# Design review: a minibinder for a Leptospira anti-sigma factor antagonist

The target is an anti-sigma factor antagonist from Leptospira, with this sequence: METKPNSMSHKNNEMKISIENISSSGTLPGPAVIIQVQGDINLFSAKELKDTFNELIEKKIYLLLVDLSGVRTMDSSGIATFIGAQNRLNKIPCAGLALYSLPQQIEKMLELTRLKALFRTAPDLSEAIRIFSI

The site is largely helical, a hydrophobic patch accompanied by polar and positively charged side chains. The starting design is a minibinder of 77 residues: PNDVKEVGYTIIALLAGGENDEAVKVAQHFLREDLGRDVSAETVREILEEFMREHDPAQNPDENADALLEFLKRKVQ

On the target, Ile79, Ala80, Ile83, Met109, Leu112, Leu115 and Leu118 supply nonpolar surface, while Lys50, Arg88, Lys91 and the loop residue Arg114 supply charge. The binder faces them with its first two helices and neighbouring loops. Every statement about binding here, like every structure, comes from computation rather than measurement. Each variant is made from and compared with the incumbent, the best design so far.

## 1. Glutamate 22 to alanine

Changing glutamate 22 to alanine makes predicted binding much stronger, and this variant becomes the incumbent. In the binder's second helix, glutamate lay against target Ile83 and Asn87 and hydrogen-bonded to the latter; alanine keeps only the packing against Asn87. Binder Asp21 gains a salt bridge to target Lys91, and the backbone of binder Gly17 a hydrogen bond to target Lys50. Removing a charge beside an isoleucine may let the helix settle better.

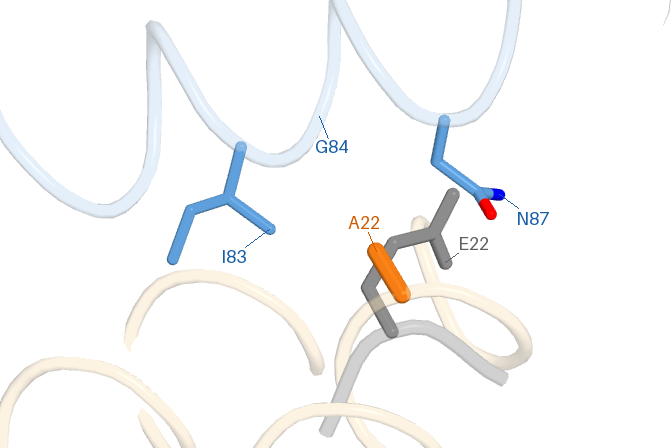
Glutamate 22 (old side chain, gray) to alanine (new, orange), with target Ile83, Gly84 and Asn87 in blue. The close-ups each come from a single predicted structure, whose polar contacts are dashed; the discussion ignores those that don't recur across predictions.

## 2. Valine 7 to leucine

With valine 7 changed to leucine, the binder is predicted to bind more weakly, so valine stays. This first-helix valine touches target Thr113 and Leu115, whereas leucine meets only Leu115. The compact, branched shape of valine probably fits better.

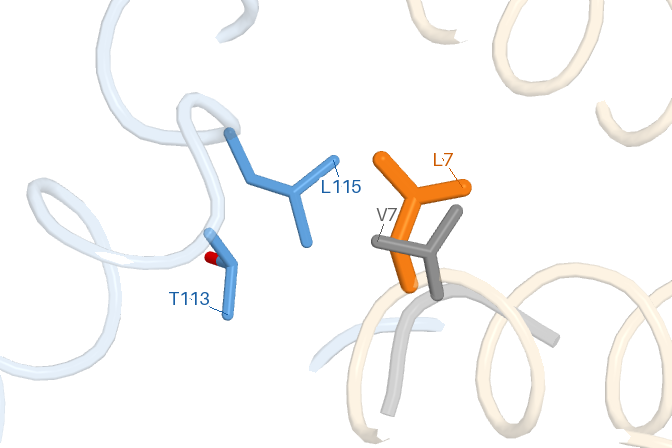
Valine 7 to leucine, beside target Thr113 and Leu115.

## 3. Aspartate 3 to glutamate, tyrosine 9 to isoleucine

Changing aspartate 3 to glutamate and tyrosine 9 to isoleucine leaves predicted binding about the same, and neither is kept. Binder loop residue 3 retains target Leu112 but loses Thr113, while the isoleucine rests against target Ser76, which tyrosine only grazed. Hydrogen bonds around that serine also rearrange, so gains and losses may cancel.

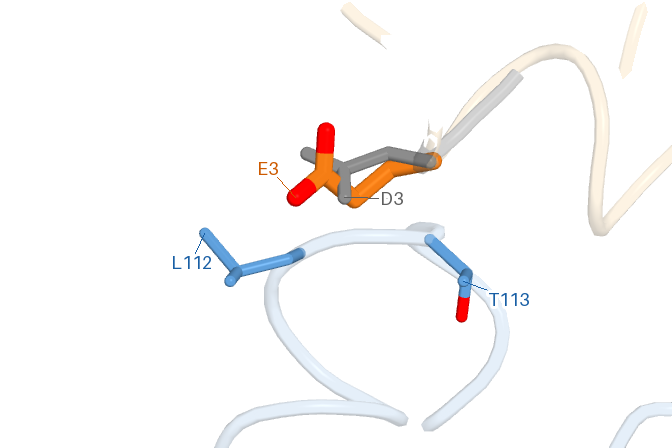
Aspartate 3 to glutamate, with target Leu112 and Thr113.

## 4. Glutamate 33 to lysine

Predicted binding is weaker when glutamate 33 goes to lysine, and the incumbent stands. Either residue hydrogen-bonds from the second helix's backbone to target Arg114, so the contacts do not explain the difference. Repulsion between lysine and arginine is a plausible cause.

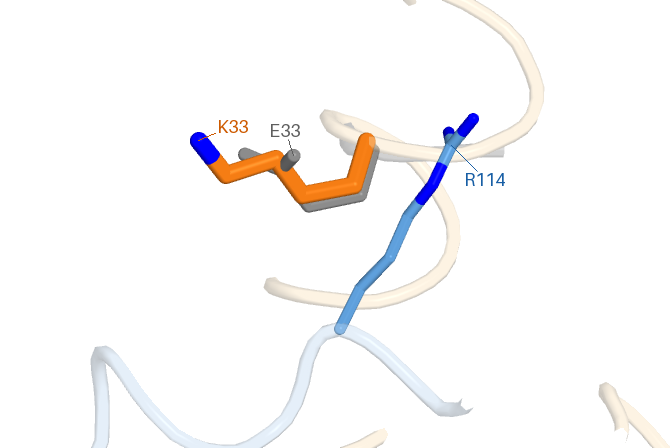
Glutamate 33 to lysine, next to target Arg114.

## 5. Leucine 14 to tyrosine

The substitution of leucine 14 to tyrosine greatly weakens predicted binding and is dropped. Leucine, on the first helix, sits against target Ala80; with tyrosine, the binder cannot be placed reliably. There is probably too little room for an aromatic ring.

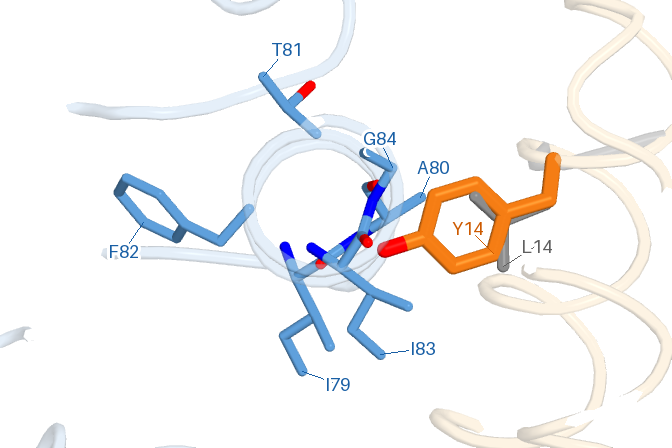
Leucine 14 to tyrosine, laid onto the incumbent's pose near target Ile79, Ala80, Ile83 and Gly84.

## 6. Glutamate 19 to tyrosine

The variant taking glutamate 19 to tyrosine is predicted to bind far more weakly and is set aside. From the loop between the binder's helices, glutamate only skims target Lys50, Gly84 and Arg88. Tyrosine makes fuller contact with Lys50 and Gly84, but this apparently cannot replace a negative charge near basic side chains.

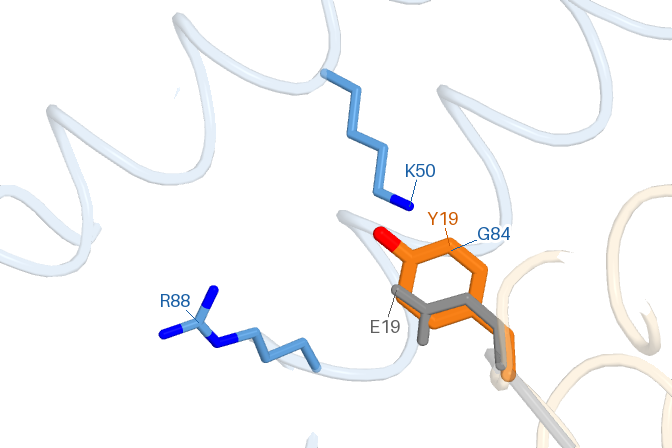
Glutamate 19 to tyrosine, among target Lys50, Gly84 and Arg88.

## 7. Glutamate 19 to arginine

Switching glutamate 19 to arginine also makes predicted binding much weaker, so glutamate remains. No dependable bound arrangement emerges. Arginine would bring positive charge toward target Lys50 and Arg88, which supports the inference that this position needs an acid.

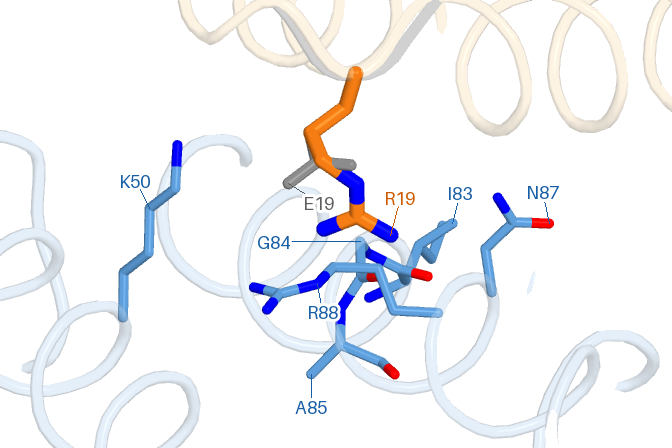
Glutamate 19 to arginine, overlaid on the incumbent's pose near target Lys50, Gly84 and Arg88.

## 8. Tyrosine 9 to leucine

With tyrosine 9 changed to leucine, the design is predicted to bind more tightly and becomes the incumbent. Both side chains merely brush target Ser76 from the first helix. The new contacts lie elsewhere, binder Glu6 against target Ser76 and binder Glu19 against target Gly84, so the benefit may be indirect.

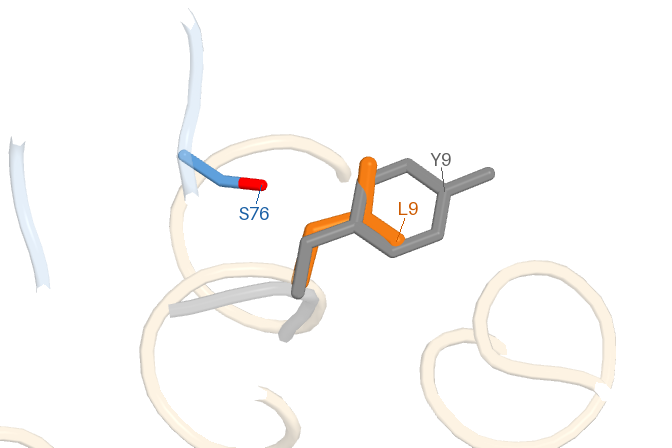
Tyrosine 9 to leucine, beside target Ser76.

## 9. Valine 7 to glutamine, histidine 29 to valine

Together, valine 7 to glutamine and histidine 29 to valine weaken predicted binding, and both are discarded. Glutamine adds a hydrogen bond to the backbone of target Thr113. On the second helix, residue 29 keeps target Leu118 but trades its hydrogen bond to the Arg114 backbone for packing against Arg114 and Leu115. A salt bridge from binder Glu19 to target Lys50 also disappears. Either substitution could be responsible.

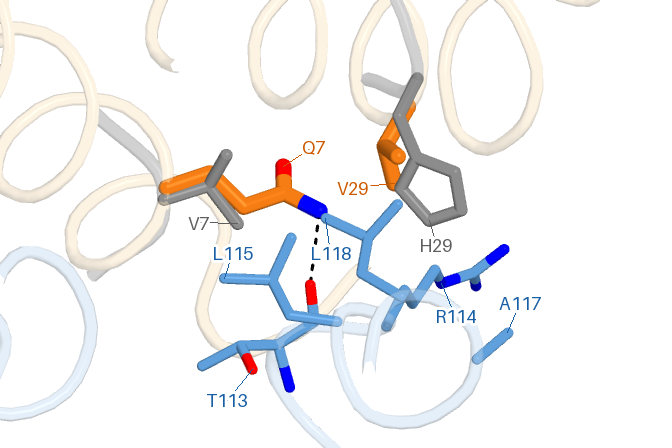
Histidine 29 to valine and valine 7 to glutamine, with target Thr113, Arg114, Leu115 and Leu118.

## 10. Threonine 10 to serine, glutamate 33 to tyrosine

Predicted binding falls sharply on changing threonine 10 to serine and glutamate 33 to tyrosine, so the incumbent holds. Threonine nestles against target Ile79 and Ala80 from the first helix; serine, lacking its methyl group, hardly reaches them. Tyrosine loses the backbone hydrogen bond to target Arg114. The two effects cannot be separated.

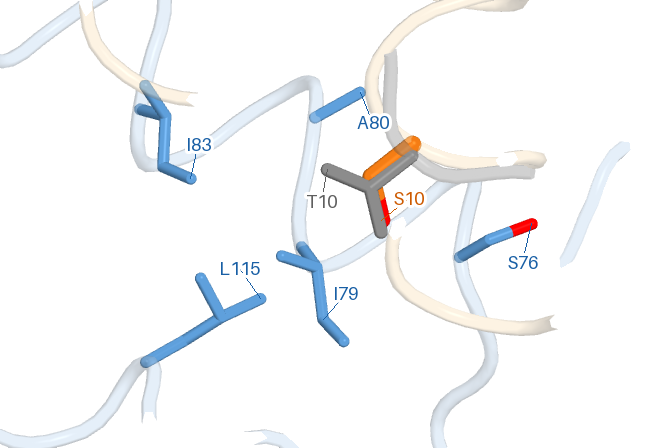
Threonine 10 to serine, facing target Ser76, Ile79 and Ala80.

## 11. Glutamate 33 to leucine

Taking glutamate 33 to leucine leaves predicted binding essentially unchanged, and glutamate is retained. Leucine preserves the backbone hydrogen bond to target Arg114 and also leans against that residue. A negative charge therefore seems dispensable here, although lysine was unfavorable.

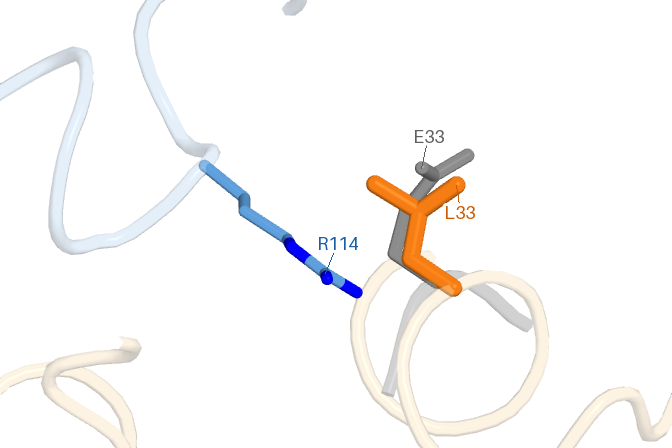
Glutamate 33 to leucine, alongside target Arg114.

## 12. Aspartate 21 to asparagine, alanine 22 to glutamine

A variant combining aspartate 21 to asparagine with alanine 22 to glutamine is predicted to bind much more weakly and is not adopted. Residue 21 loses its salt bridge to target Lys91, and binder Gly17 and Glu19 let go of target Lys50. Glutamine restores the contacts that the original glutamate made with target Ile83 and Asn87. Lost charge, added bulk or both may be to blame.

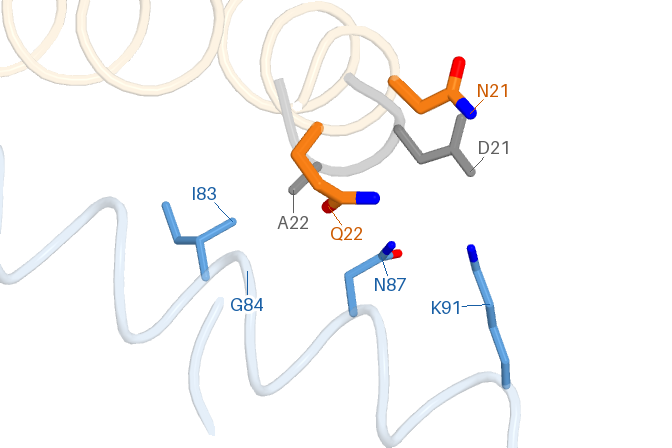
Alanine 22 to glutamine and aspartate 21 to asparagine, with target Ile83, Asn87 and Lys91.

## 13. Glutamate 6 to threonine, lysine 25 to leucine

Predicted binding is stronger after changing glutamate 6 to threonine and lysine 25 to leucine, and both pass into the new incumbent. On the first helix, threonine still meets target Ser76 and Thr113 but gives up Met109 and a hydrogen bond to the Ser76 backbone. Residue 25, on the second helix, goes from marginal contact to none that persists. Binder Asn2 gains a hydrogen bond to target Arg114. With contacts mostly lost, the improvement has no clear explanation, and neither substitution can be credited alone.

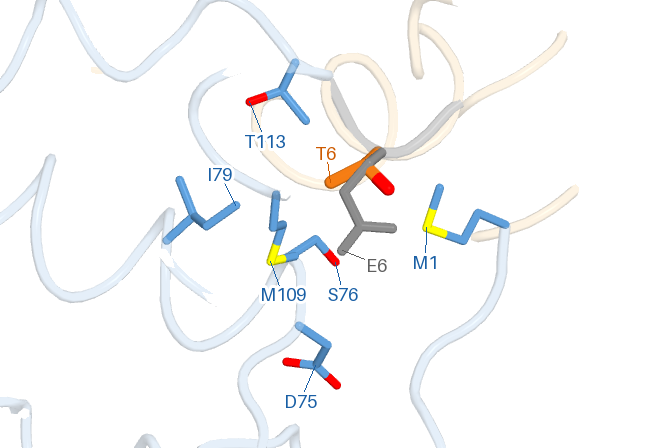
Glutamate 6 to threonine, near target Ser76, Met109 and Thr113.

## 14. Leucine 14 to phenylalanine

Changing leucine 14 to phenylalanine gives far weaker predicted binding, so leucine stays. Where leucine fitted against target Ala80, phenylalanine leaves the binder without a trustworthy modelled placement. Since tyrosine behaved alike, the ring is a likelier obstacle than tyrosine's hydroxyl.

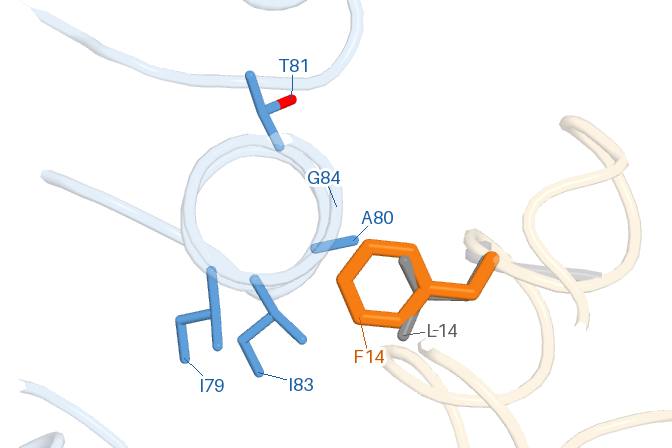
Leucine 14 to phenylalanine, superimposed on the incumbent's pose by target Ala80, Ile83 and Gly84.

## 15. Threonine 10 to leucine, aspartate 21 to tryptophan

Pairing threonine 10 to leucine with aspartate 21 to tryptophan weakens predicted binding greatly, and neither is carried forward. Leucine extends its reach to target Ile83 and Leu115, but tryptophan forfeits the salt bridge to target Lys91. Binder Asp3, Thr6 and Ala22 also lose packing, as though one or both larger side chains nudge the binder out of position.

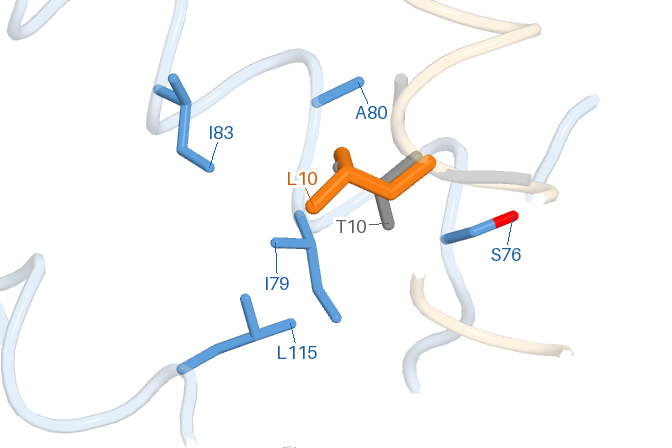
Threonine 10 to leucine, with target Ile79, Ala80, Ile83 and Leu115.

## 16. Asparagine 2 to methionine

Predicted binding holds roughly level when asparagine 2 goes to methionine, leaving the incumbent in place. This loop residue exchanges a hydrogen bond to target Arg114 for packing against it, while binder Glu33 gains a salt bridge to the same arginine. The two arrangements appear comparable.

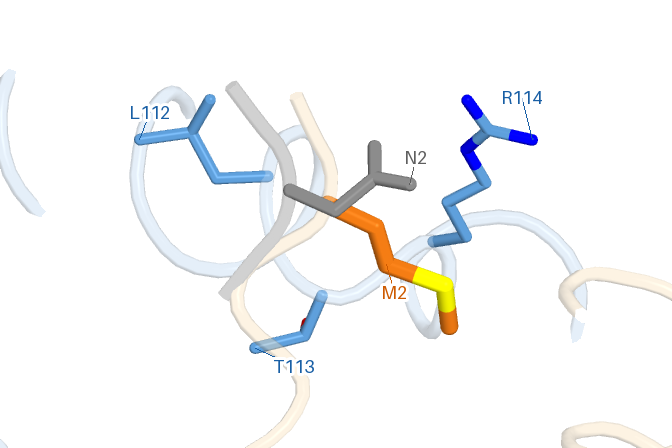
Asparagine 2 to methionine, near target Leu112, Thr113 and Arg114.

## 17. Aspartate 3 to serine

With aspartate 3 changed to serine, the variant is predicted to bind about as tightly as the incumbent, which is kept. Serine still touches target Leu112 and Thr113, though the main-chain hydrogen bond to Leu112 goes, as does the bond from binder Asn2 to target Arg114. These bonds seem to contribute little.

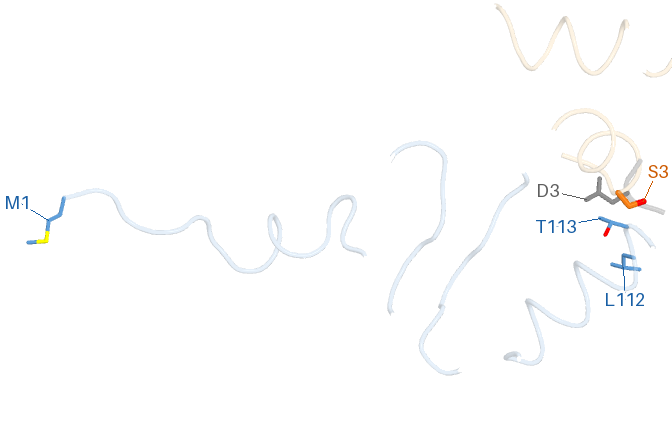
Aspartate 3 to serine, beside target Leu112 and Thr113.

## The resulting design and what the target wants

The best design carries glutamate 22 to alanine, tyrosine 9 to leucine, glutamate 6 to threonine and lysine 25 to leucine. Its interface is modelled with confidence, and it is predicted to bind far more tightly than the start.

Its sequence is: PNDVKTVGLTIIALLAGGENDAAVLVAQHFLREDLGRDVSAETVREILEEFMREHDPAQNPDENADALLEFLKRKVQ

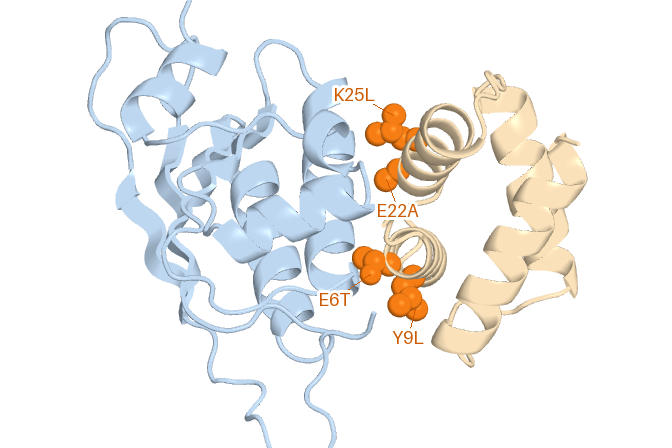
The final complex, with the target pale blue, the binder pale orange and the side chains that differ from the start as orange spheres.

At the core, the predictions favor modestly sized side chains: binder Val7 against target Thr113, binder Thr10 against target Ile79 and Ala80, binder Leu14 against target Ala80, and a small residue at binder position 22 beside target Asn87. Binder Val26, never varied, covers target Ile83. Binder His29, varied only in a pair, engages target Arg114 and Leu118.

Around this core, they favor acids at binder positions 19 and 21, the first bridging to target Lys50 and Arg88 and the second to Lys91, although position 21 was never changed alone. Leucine is preferred at binder position 9, and Thr6 and Leu25 are favored as a pair. Binder positions 2 and 3 appear tolerant, and position 33 accepts glutamate or leucine.

The predictions argue against aromatic rings at binder position 14, leucine at 7, lysine at 33, a return to glutamate at 22, and giving up the acid at 19, even in exchange for more contact.